The target is a nuclear transport factor 2 family protein from Micrococcaceae.

Target sequence: MDEENKDVIRRVYDLLAEGKLAEVMELFAPDAVWSMPGQNALTGEWRGRDAIMNELLPKIAEFSGSTFRATLIDVADGGEHSFALRRSQAERDGQSIDYLLCDVLRIEDGLIRSIQTYPWDARAQDAFWR

Starting nanobody, numbered sequentially along the chain: QVQLQESGGGLVQAGGSLRLSCTVSGRTLSGSALGWFRQAAGKGREFVAAMGLSDDKTYHTDSVKGRFTISKDSAKNTMYLQMNSLKPEDTAVYYCAHWILLTANFNPDTVNNWGQGTQVTVSS

Folding the sequences together gives this model.
């Protein structure tokens, strides 16, 4: 149970590092919600696997010129919620970001139901993804 | 849904040239790429070349650099692969492909949409 949810998170990052976005999305529930904070182009509640795949991820790819990288640093599972500490890096128009984020996840039956993202440096996130 | 149609394959002698075309219908996503993979008999699909649709940045596998050039004609919704100085080892079925290019990764398992493929045969 505890290790099972952490393995889902680890597999997401393994697949993401290999660029296998369709396989990443199979680990999300069809109605999954990804909540992105701040006041930038990524901000909002991306409702459903289709919105995440066809709206959020393409924005990240476009705005970063295909330089986006996310590295999983640590995972924890408290039962009802799981937590992923990650490092995100990207470049845009000669500028770069490199910062830590914590995702709070709900995982049920091996599928991600929701993610709420908490950036360490919210100002840098807003500035870069504007 | 994106649909891809290849054309321009055929038989050519070593040292020759060939231009492949990929006509794109449907809406491509921002932050995506169009590109070419090839599959020789008995092998898996391997990356050849790609172009990012947002920034027009091009990518080529090392074995084709300097010989193959990828380009596009947006008015005709067509991507091209100009293949010069062809070698027998370039013989393969060439597939047009479309995928979200989040990181510059060219694993065929990343591809969202494939064309049907077109045969290129380079005789010695």
């Amino acid at each position: 149970m505890d290790e099972e949810n952490k393995d889902v998170i680890r597999r997401v990052y393994d697949l993401l590092a290999e660029g296998k976005l369709a396989e990443v999305m199979e680990l999300f529930a069809p109605d999954a919600v990804w909540s992105m904070p701040g006041q930038n182009a990524l901000t909002g509640e991306w409702r459903g696997r289709d919105a995440i795949m066809n709206e959020l991820l393409p924005k990240i790819a476009e705005f970063s010129g295909s330089t986006f990288r996310a590295t999983l640093i640590d995972v924890a599972d408290g039962g009802e919620h799981s937590f992923a500490l990650r490092r995100s890096q990207a470049e845009r128009d000669g500028q770069s970001i490199d910062y830590l984020l914590c995702d709070v996840l709900r995982i049920e039956d091996g599928l991600i139901r929701s993610i709420q993202t908490y950036p360490w440096d919210a100002r840098a996130q807003d500035a870069f993804w504007r | 849904q994106v649909q891809l149609q290849e054309s321009g394959g055929g038989l050519v002698q070593a040292g020759g040239s060939l231009r492949l075309s990929c006509t794109v219908s449907g809406r491509t996503l921002s932050g995506s790429a169009l590109g070419w993979f090839r599959q020789a008999a008995g092998k898996g699909r391997e990356f050849v070349a790609a172009m990012g649709l947002s920034d027009d940045k091009t990518y080529h596998t090392d074995s084709v650099k300097g010989r193959f050039t990828i380009s596009k004609d947006s008015a005709k919704n067509t991507m091209y692969l100009q293949m010069n100085s062809l070698k027998p080892e370039d013989t393969a079925v060439y597939y047009c492909a479309h995928w979200i290019l989040l990181t510059a990764n060219f694993n065929p398992d990343t591809v969202n949409n494939w064309g049907q493929g077109t045969q290129v045969t380079v005789s010695s």

Every structure and binding effect described here is predicted by computation, and none is measured.

What happens when the binder's CDR3 takes the change L102F? The predicted effect is strongly negative. In the parent, meaning the best design so far, L102 only grazes the target's loop residue S66. With phenylalanine there, the binder has no reliable modelled position on the target, so its contacts cannot explain the loss. The starting design remains the parent.

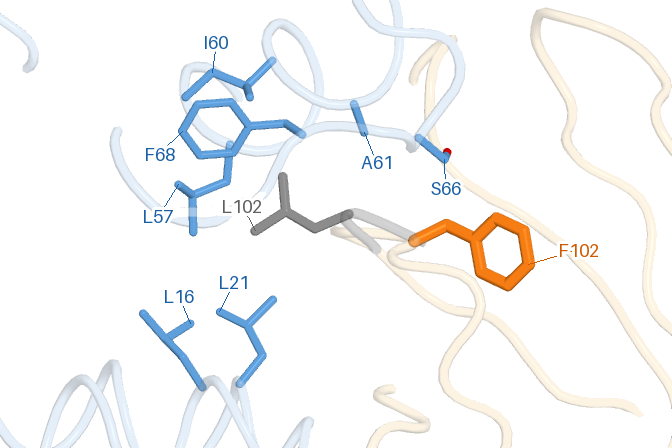
L102F is shown near target L16, L21, I60 and F68, with the old side chain gray, the new one orange and target residues blue. In every panel, a dashed line is a polar contact in that particular model; the discussion ignores those that don't recur across predictions.

How does I100L, also in CDR3, fare? It is predicted to be very damaging and is dropped. The binder's I100 rests against L21, M53 and P58, a nonpolar patch on the target's helices, and the variant cannot be placed with confidence. Leucine is equally greasy but branches farther from the backbone, so shape probably matters here as well as hydrophobicity.

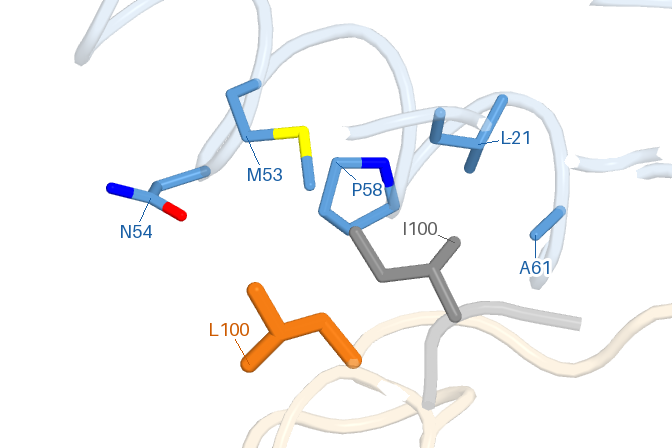
I100L is overlaid on the parent's pose, near target L21, M53 and P58.

What if L102F comes with N105T in the same loop? Computed binding goes down sharply, and the parent stays. The binder's L102 has only its light touch on target S66, and N105 has no lasting contact. The variant's placement is uncertain, and all we learn is that threonine does not rescue the phenylalanine in this parent.

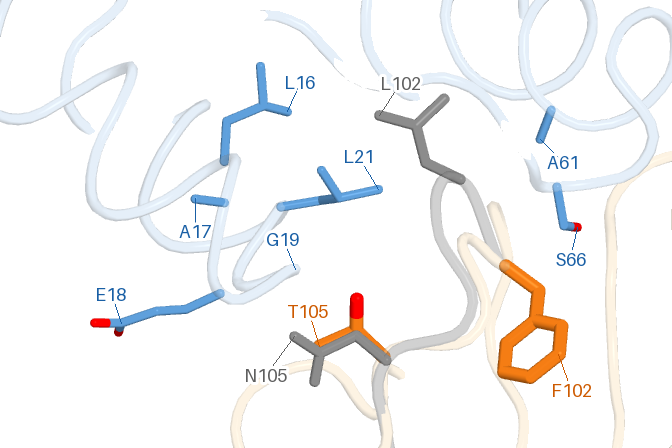
L102F and N105T are overlaid on the parent's pose, near target A17, E18 and L21.

Where do the CDR3 changes L101F and T103L lead? They bring a large predicted loss and are discarded. In the parent, L101 brushes the target's A61 and T103 makes no consistent contact. Both replacements add nonpolar bulk, which is useful only if it finds a matching surface, and here no dependable complex emerges.

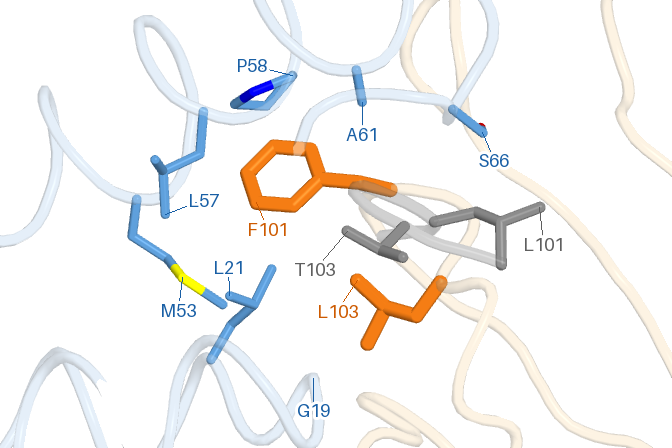
L101F and T103L are overlaid on the parent's pose, near target P58, A61 and S66.

What comes of L29T in CDR1 together with G52S in CDR2? The pair is predicted to be advantageous, and this design becomes the parent. The binder's L29 had no steady partner, whereas T29 lightly meets the target's helical N54 and P58. Binder position 52 has no regular contact before or after. So little new contact hardly explains the gain. Serine is less flexible than glycine and might steady the loops, but neither change is tested alone.

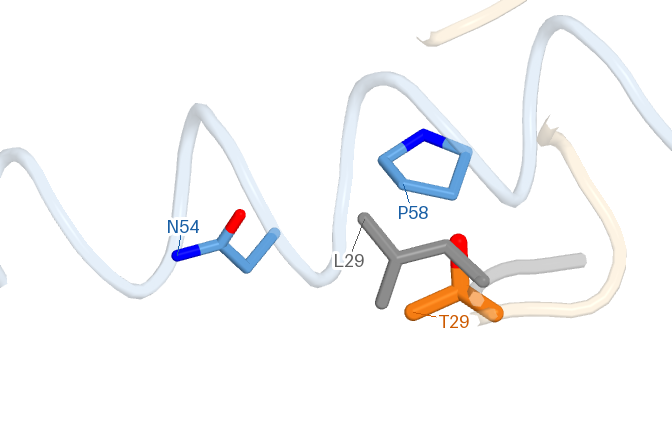
L29T is shown with target N54 and P58.

How does this parent respond to L102Y, D109Y and N112W, all in CDR3? The predicted effect is strongly negative, so none is kept. In this parent, L102 nestles against target L21, I60, A61 and F68, and forms a backbone-to-backbone hydrogen bond with F68. The binder's D109 makes a salt bridge with target K20, while N112 skims target M53. The variant has no convincing placement. Losing the charge that pairs with K20 is one plausible cause, though three new aromatic side chains leave others open.

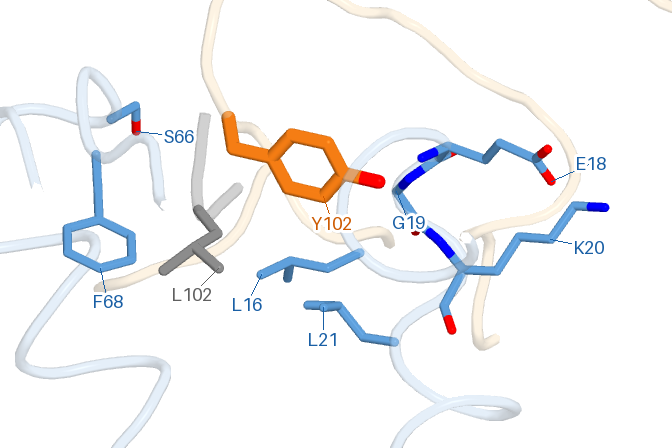
L102Y is overlaid on the parent's pose, near target L16, L21 and F68.

What about T103L, A104N and D109W in CDR3? Together they are predicted to be very harmful and are set aside. The parent's T103 runs lightly along the target from S66 to R69, and its A104 shares a backbone hydrogen bond with target S66. Tryptophan cannot reproduce the salt bridge from D109 to target K20. That may contribute, but the modelled complex is too uncertain to separate the causes.

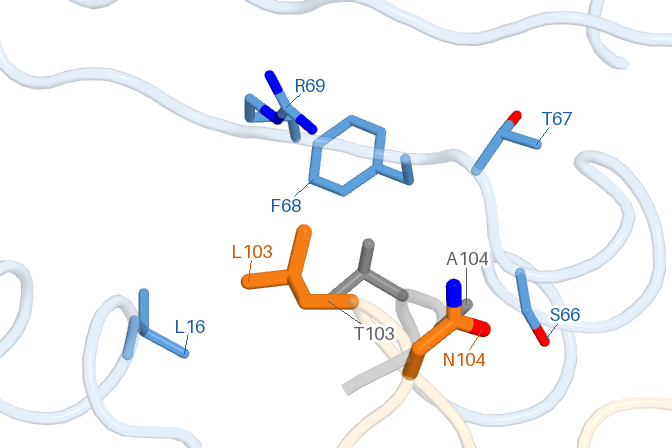
T103L and A104N are shown with target S66, T67, F68 and R69.

What does L102F do alone, now that the binder carries T29 and S52? Computed binding falls steeply, and leucine stays. L102 already sits against the target's nonpolar L21, I60, A61 and F68. A phenyl ring suits such neighbours chemically, yet the variant finds no settled position. Matching chemistry appears not to be enough in this version of the loop.

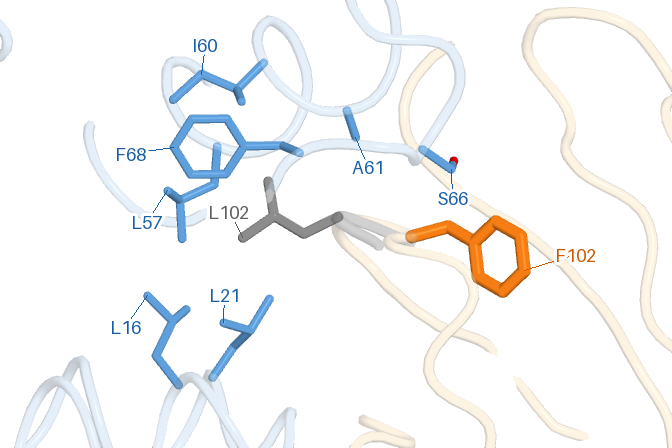
L102F is overlaid on the parent's pose, near target L21, I60, A61 and F68.

Suppose Y59V in CDR2 joins L101N and L102M in CDR3: what follows? The result is a large predicted loss, and the parent is unchanged. Its Y59 just reaches target G65 and S66, and L101 both leans on S66 and hydrogen-bonds to it through the backbone. Asparagine makes position 101 polar, while methionine puts a more flexible chain where L102 meets the target's nonpolar cluster. Either might loosen the fit, but no trustworthy structure shows how.

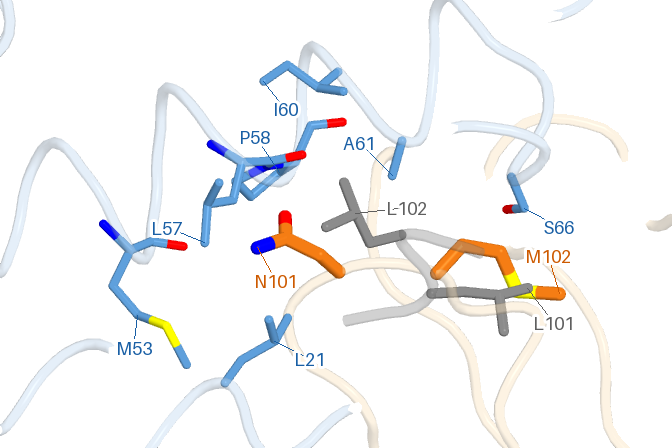
L102M and L101N are overlaid on the parent's pose, near target L21, I60 and S66.

What is the effect of L101F with L102I? It is predicted to be severely damaging, and both leucines are retained. They lie against target S66 and the cluster around F68, respectively, and both make backbone hydrogen bonds. The replacements are still hydrophobic, yet the binder's position becomes doubtful. A new side-chain shape can shift the backbone, which may put those bonds at risk.

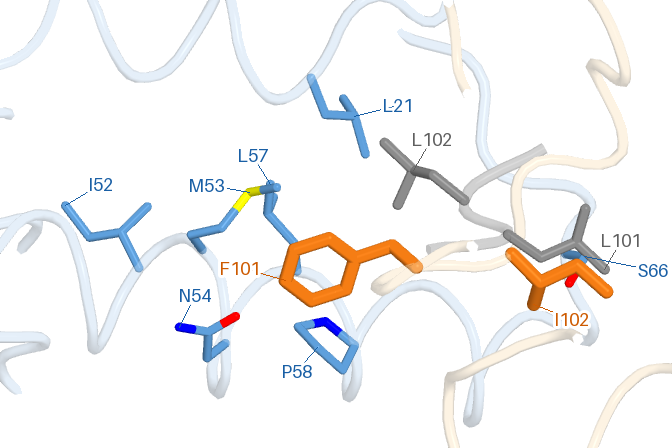
L102I and L101F are overlaid on the parent's pose, near target L21, L57 and S66.

And if L102I is paired with A104G? Computed binding goes far down, so the pair is dropped. In the parent, these two positions hold the target's loop through backbone hydrogen bonds to F68 and S66. Isoleucine crowds the backbone and glycine frees it, so either could disturb that arrangement. With no credible placement for the variant, this remains an inference.

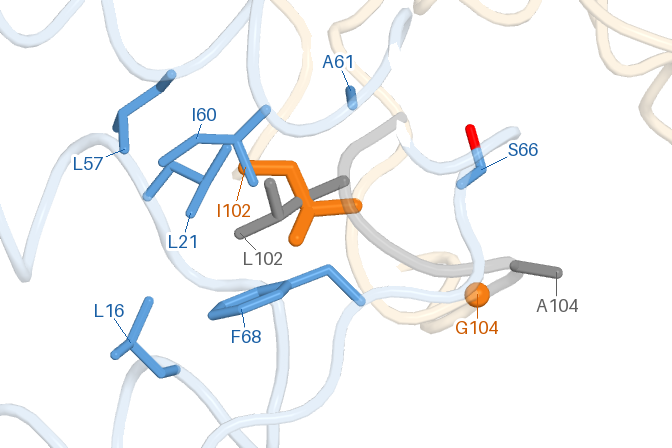
L102I and A104G are shown with target L21, I60, S66 and F68.

How do Y59W in CDR2 and L101M and T110L in CDR3 work out? The predicted effect is heavily negative, and the parent stands. Its Y59 and L101 lie near target S66, while T110 sits against G19 in another target loop. The changes enlarge or lengthen the side chains at both spots. The variant cannot be positioned reliably, and no single change can be blamed.

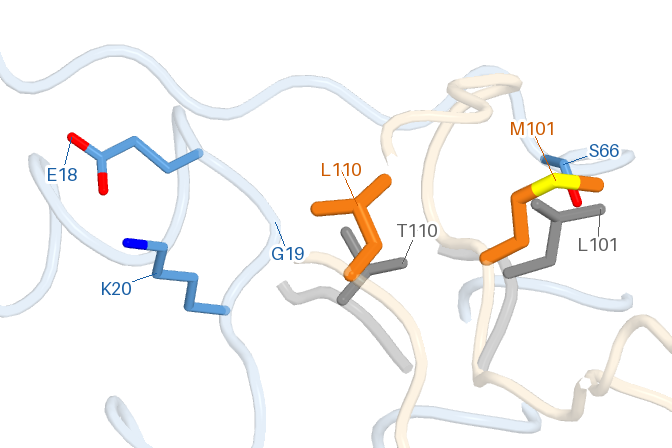
L101M and T110L are shown with target E18, G19, K20 and S66.

What does T110V do by itself? It is predicted to be helpful and is carried into the next parent. Valine rests on target G19 just as threonine did, and elsewhere the binder's T29 now settles against target P58. The change swaps a hydroxyl for a methyl while keeping nearly the same shape. Glycine has no side chain to offer a hydrogen bond, so a compact nonpolar group plausibly suits this spot better.

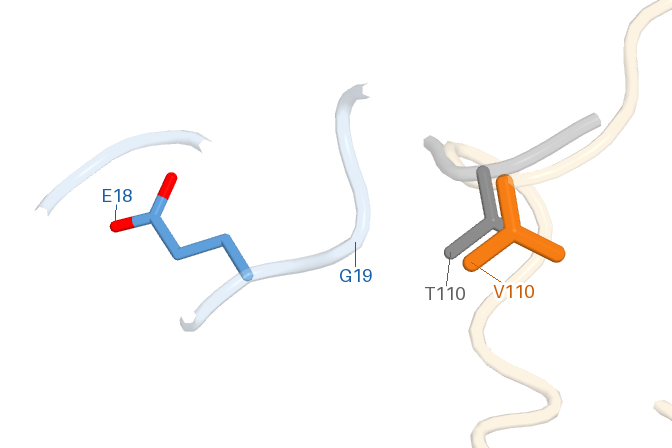
T110V is shown with target E18 and G19.

What happens with T103G, A104K and N112D in CDR3? They give a large predicted loss and are not kept. The parent's T103 skirts target S66, T67 and F68, its A104 bonds to the backbone of S66, and its N112 is in slight contact with target M53. The changes add flexibility and two charges beside uncharged partners. That may be a poor match, though the variant's contacts cannot be read with confidence.

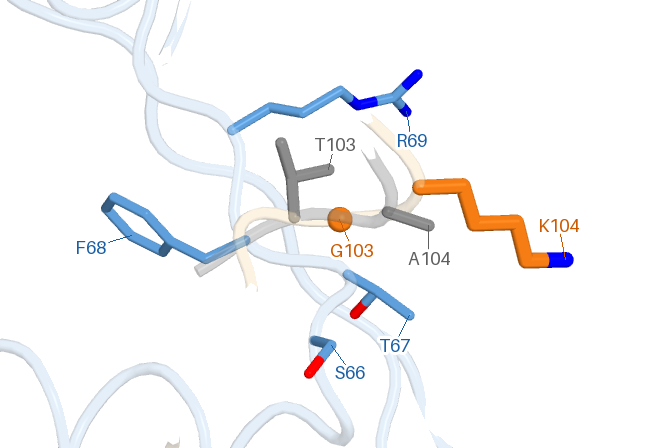
T103G and A104K are overlaid on the parent's pose, near target S66 through R69.

With V110 in place, how does L102F fare alone? It is predicted to be very harmful, and the parent keeps L102. That leucine touches target I60, A61 and F68 and holds its backbone hydrogen bond to F68. The phenylalanine variant has no well-defined position, so the improvement at binder position 110 is not enough to accommodate the ring.

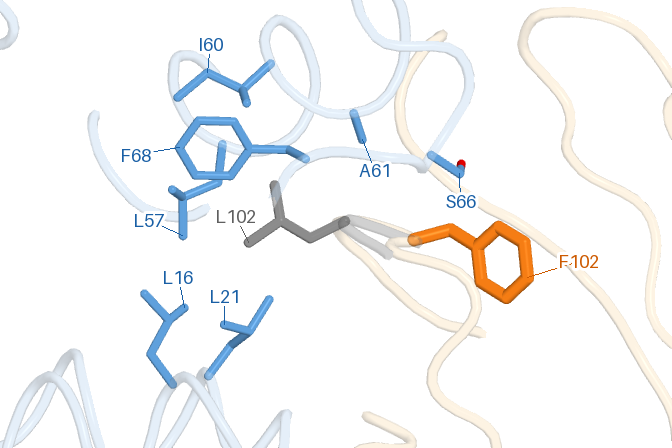
L102F is overlaid on the parent's pose, near target I60, A61 and F68.

What do S30N in CDR1 and S54I in CDR2 bring? Computed binding goes down, though less drastically, and both serines stay. The binder's N30 keeps the hydrogen bond that S30 made to the target's helical E62 and adds close contact with it. Its I54 lies against E62, as S54 did, and also reaches target G65. The added contacts do not account for a loss. One possibility is that isoleucine shields the charged glutamate from water without offering it a polar partner.

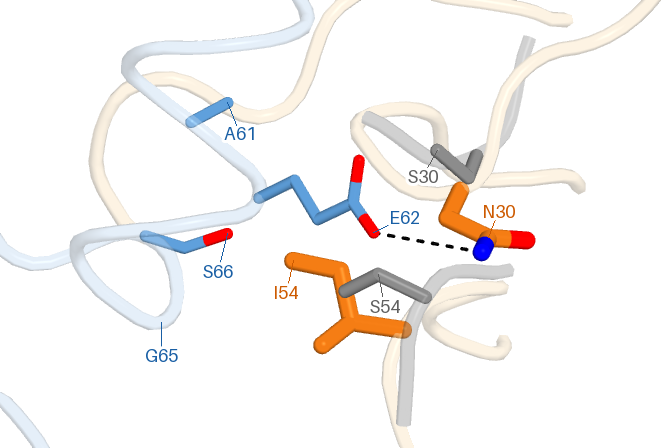
S54I and S30N are shown with target A61, E62, G65 and S66.

How does L102F behave alongside T103N and A104G? The trio is predicted to be highly damaging and is discarded. In the parent, this stretch of CDR3 follows the target's loop, with backbone bonds from L102 to F68 and from A104 to S66, and T103 in light contact between them. The variant yields no dependable complex, so a polar neighbour and a flexible one do not seem to help the ring fit.

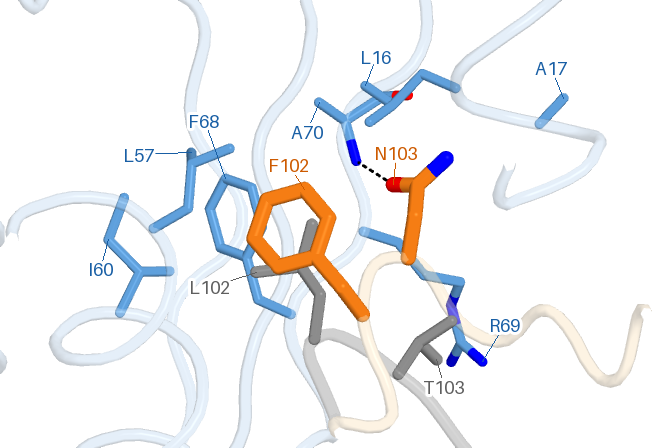
L102F and T103N are shown with target L16, L57, I60 and F68.

How does L102F behave alongside A104L and N105T? This is a predicted gain, and all three are kept. The binder's F102 retains contact with target I60 and F68 and adds L16, L21 and L57, while giving up A61 and the backbone bond to F68. L104 lies against target S66, replacing alanine's backbone bond. T105 only brushes target A17 and E18, whereas N105 hydrogen-bonded to the backbone of E18. Elsewhere, binder I100 loses contact with target L57, and L101 no longer presses on S66.

Broader nonpolar burial seems to outweigh the lost hydrogen bonds. L102F with N105T gave a predicted loss on the starting design, so L104 may be what lets the ring settle. The parent has also changed since then, however, and no single change can take the credit.

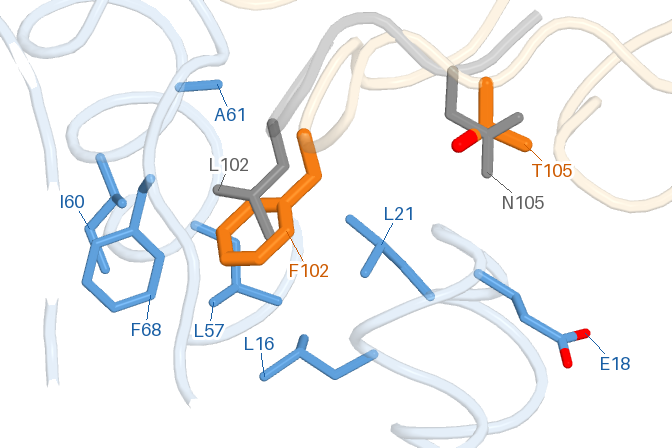
L102F and N105T are shown with target L16, E18, L21, L57, I60 and F68.

That design is the best overall, carrying L29T, G52S, L102F, A104L, N105T and T110V. Its predicted binding is far better than that of the starting design, and its modelled interface is moderately confident.

Final sequence: QVQLQESGGGLVQAGGSLRLSCTVSGRTTSGSALGWFRQAAGKGREFVAAMSLSDDKTYHTDSVKGRFTISKDSAKNTMYLQMNSLKPEDTAVYYCAHWILFTLTFNPDVVNNWGQGTQVTVSS

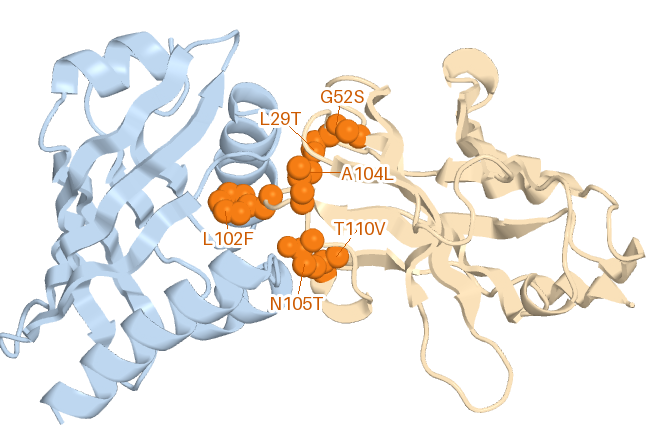
The final complex is shown with the target pale blue, the binder pale orange and the side chains that differ from the start as orange spheres.

What, then, does this target want from a binder? The predictions favor a CDR3 that covers its nonpolar surface, with isoleucine at binder position 100 against target L21, M53 and P58, and phenylalanine at 102 among target L16, L21, L57, I60 and F68. The phenylalanine is favored only in the company of L104 and T105, in a binder that already has T29, S52 and V110. Around that core, the preferred design has L101's backbone bond and L104's side chain at target S66, compact valine at 110 on target G19, acidic D109 paired with target K20, and small polar serines at 30 and 54 beside target E62.

The predictions argue against leucine at binder position 100, phenylalanine at 102 without its supporting changes, and enlarging both serines at once. Combinations that replace L101, T103 or D109, or put glycine, asparagine or lysine at 104, are also disfavored, although none of those changes is tested alone.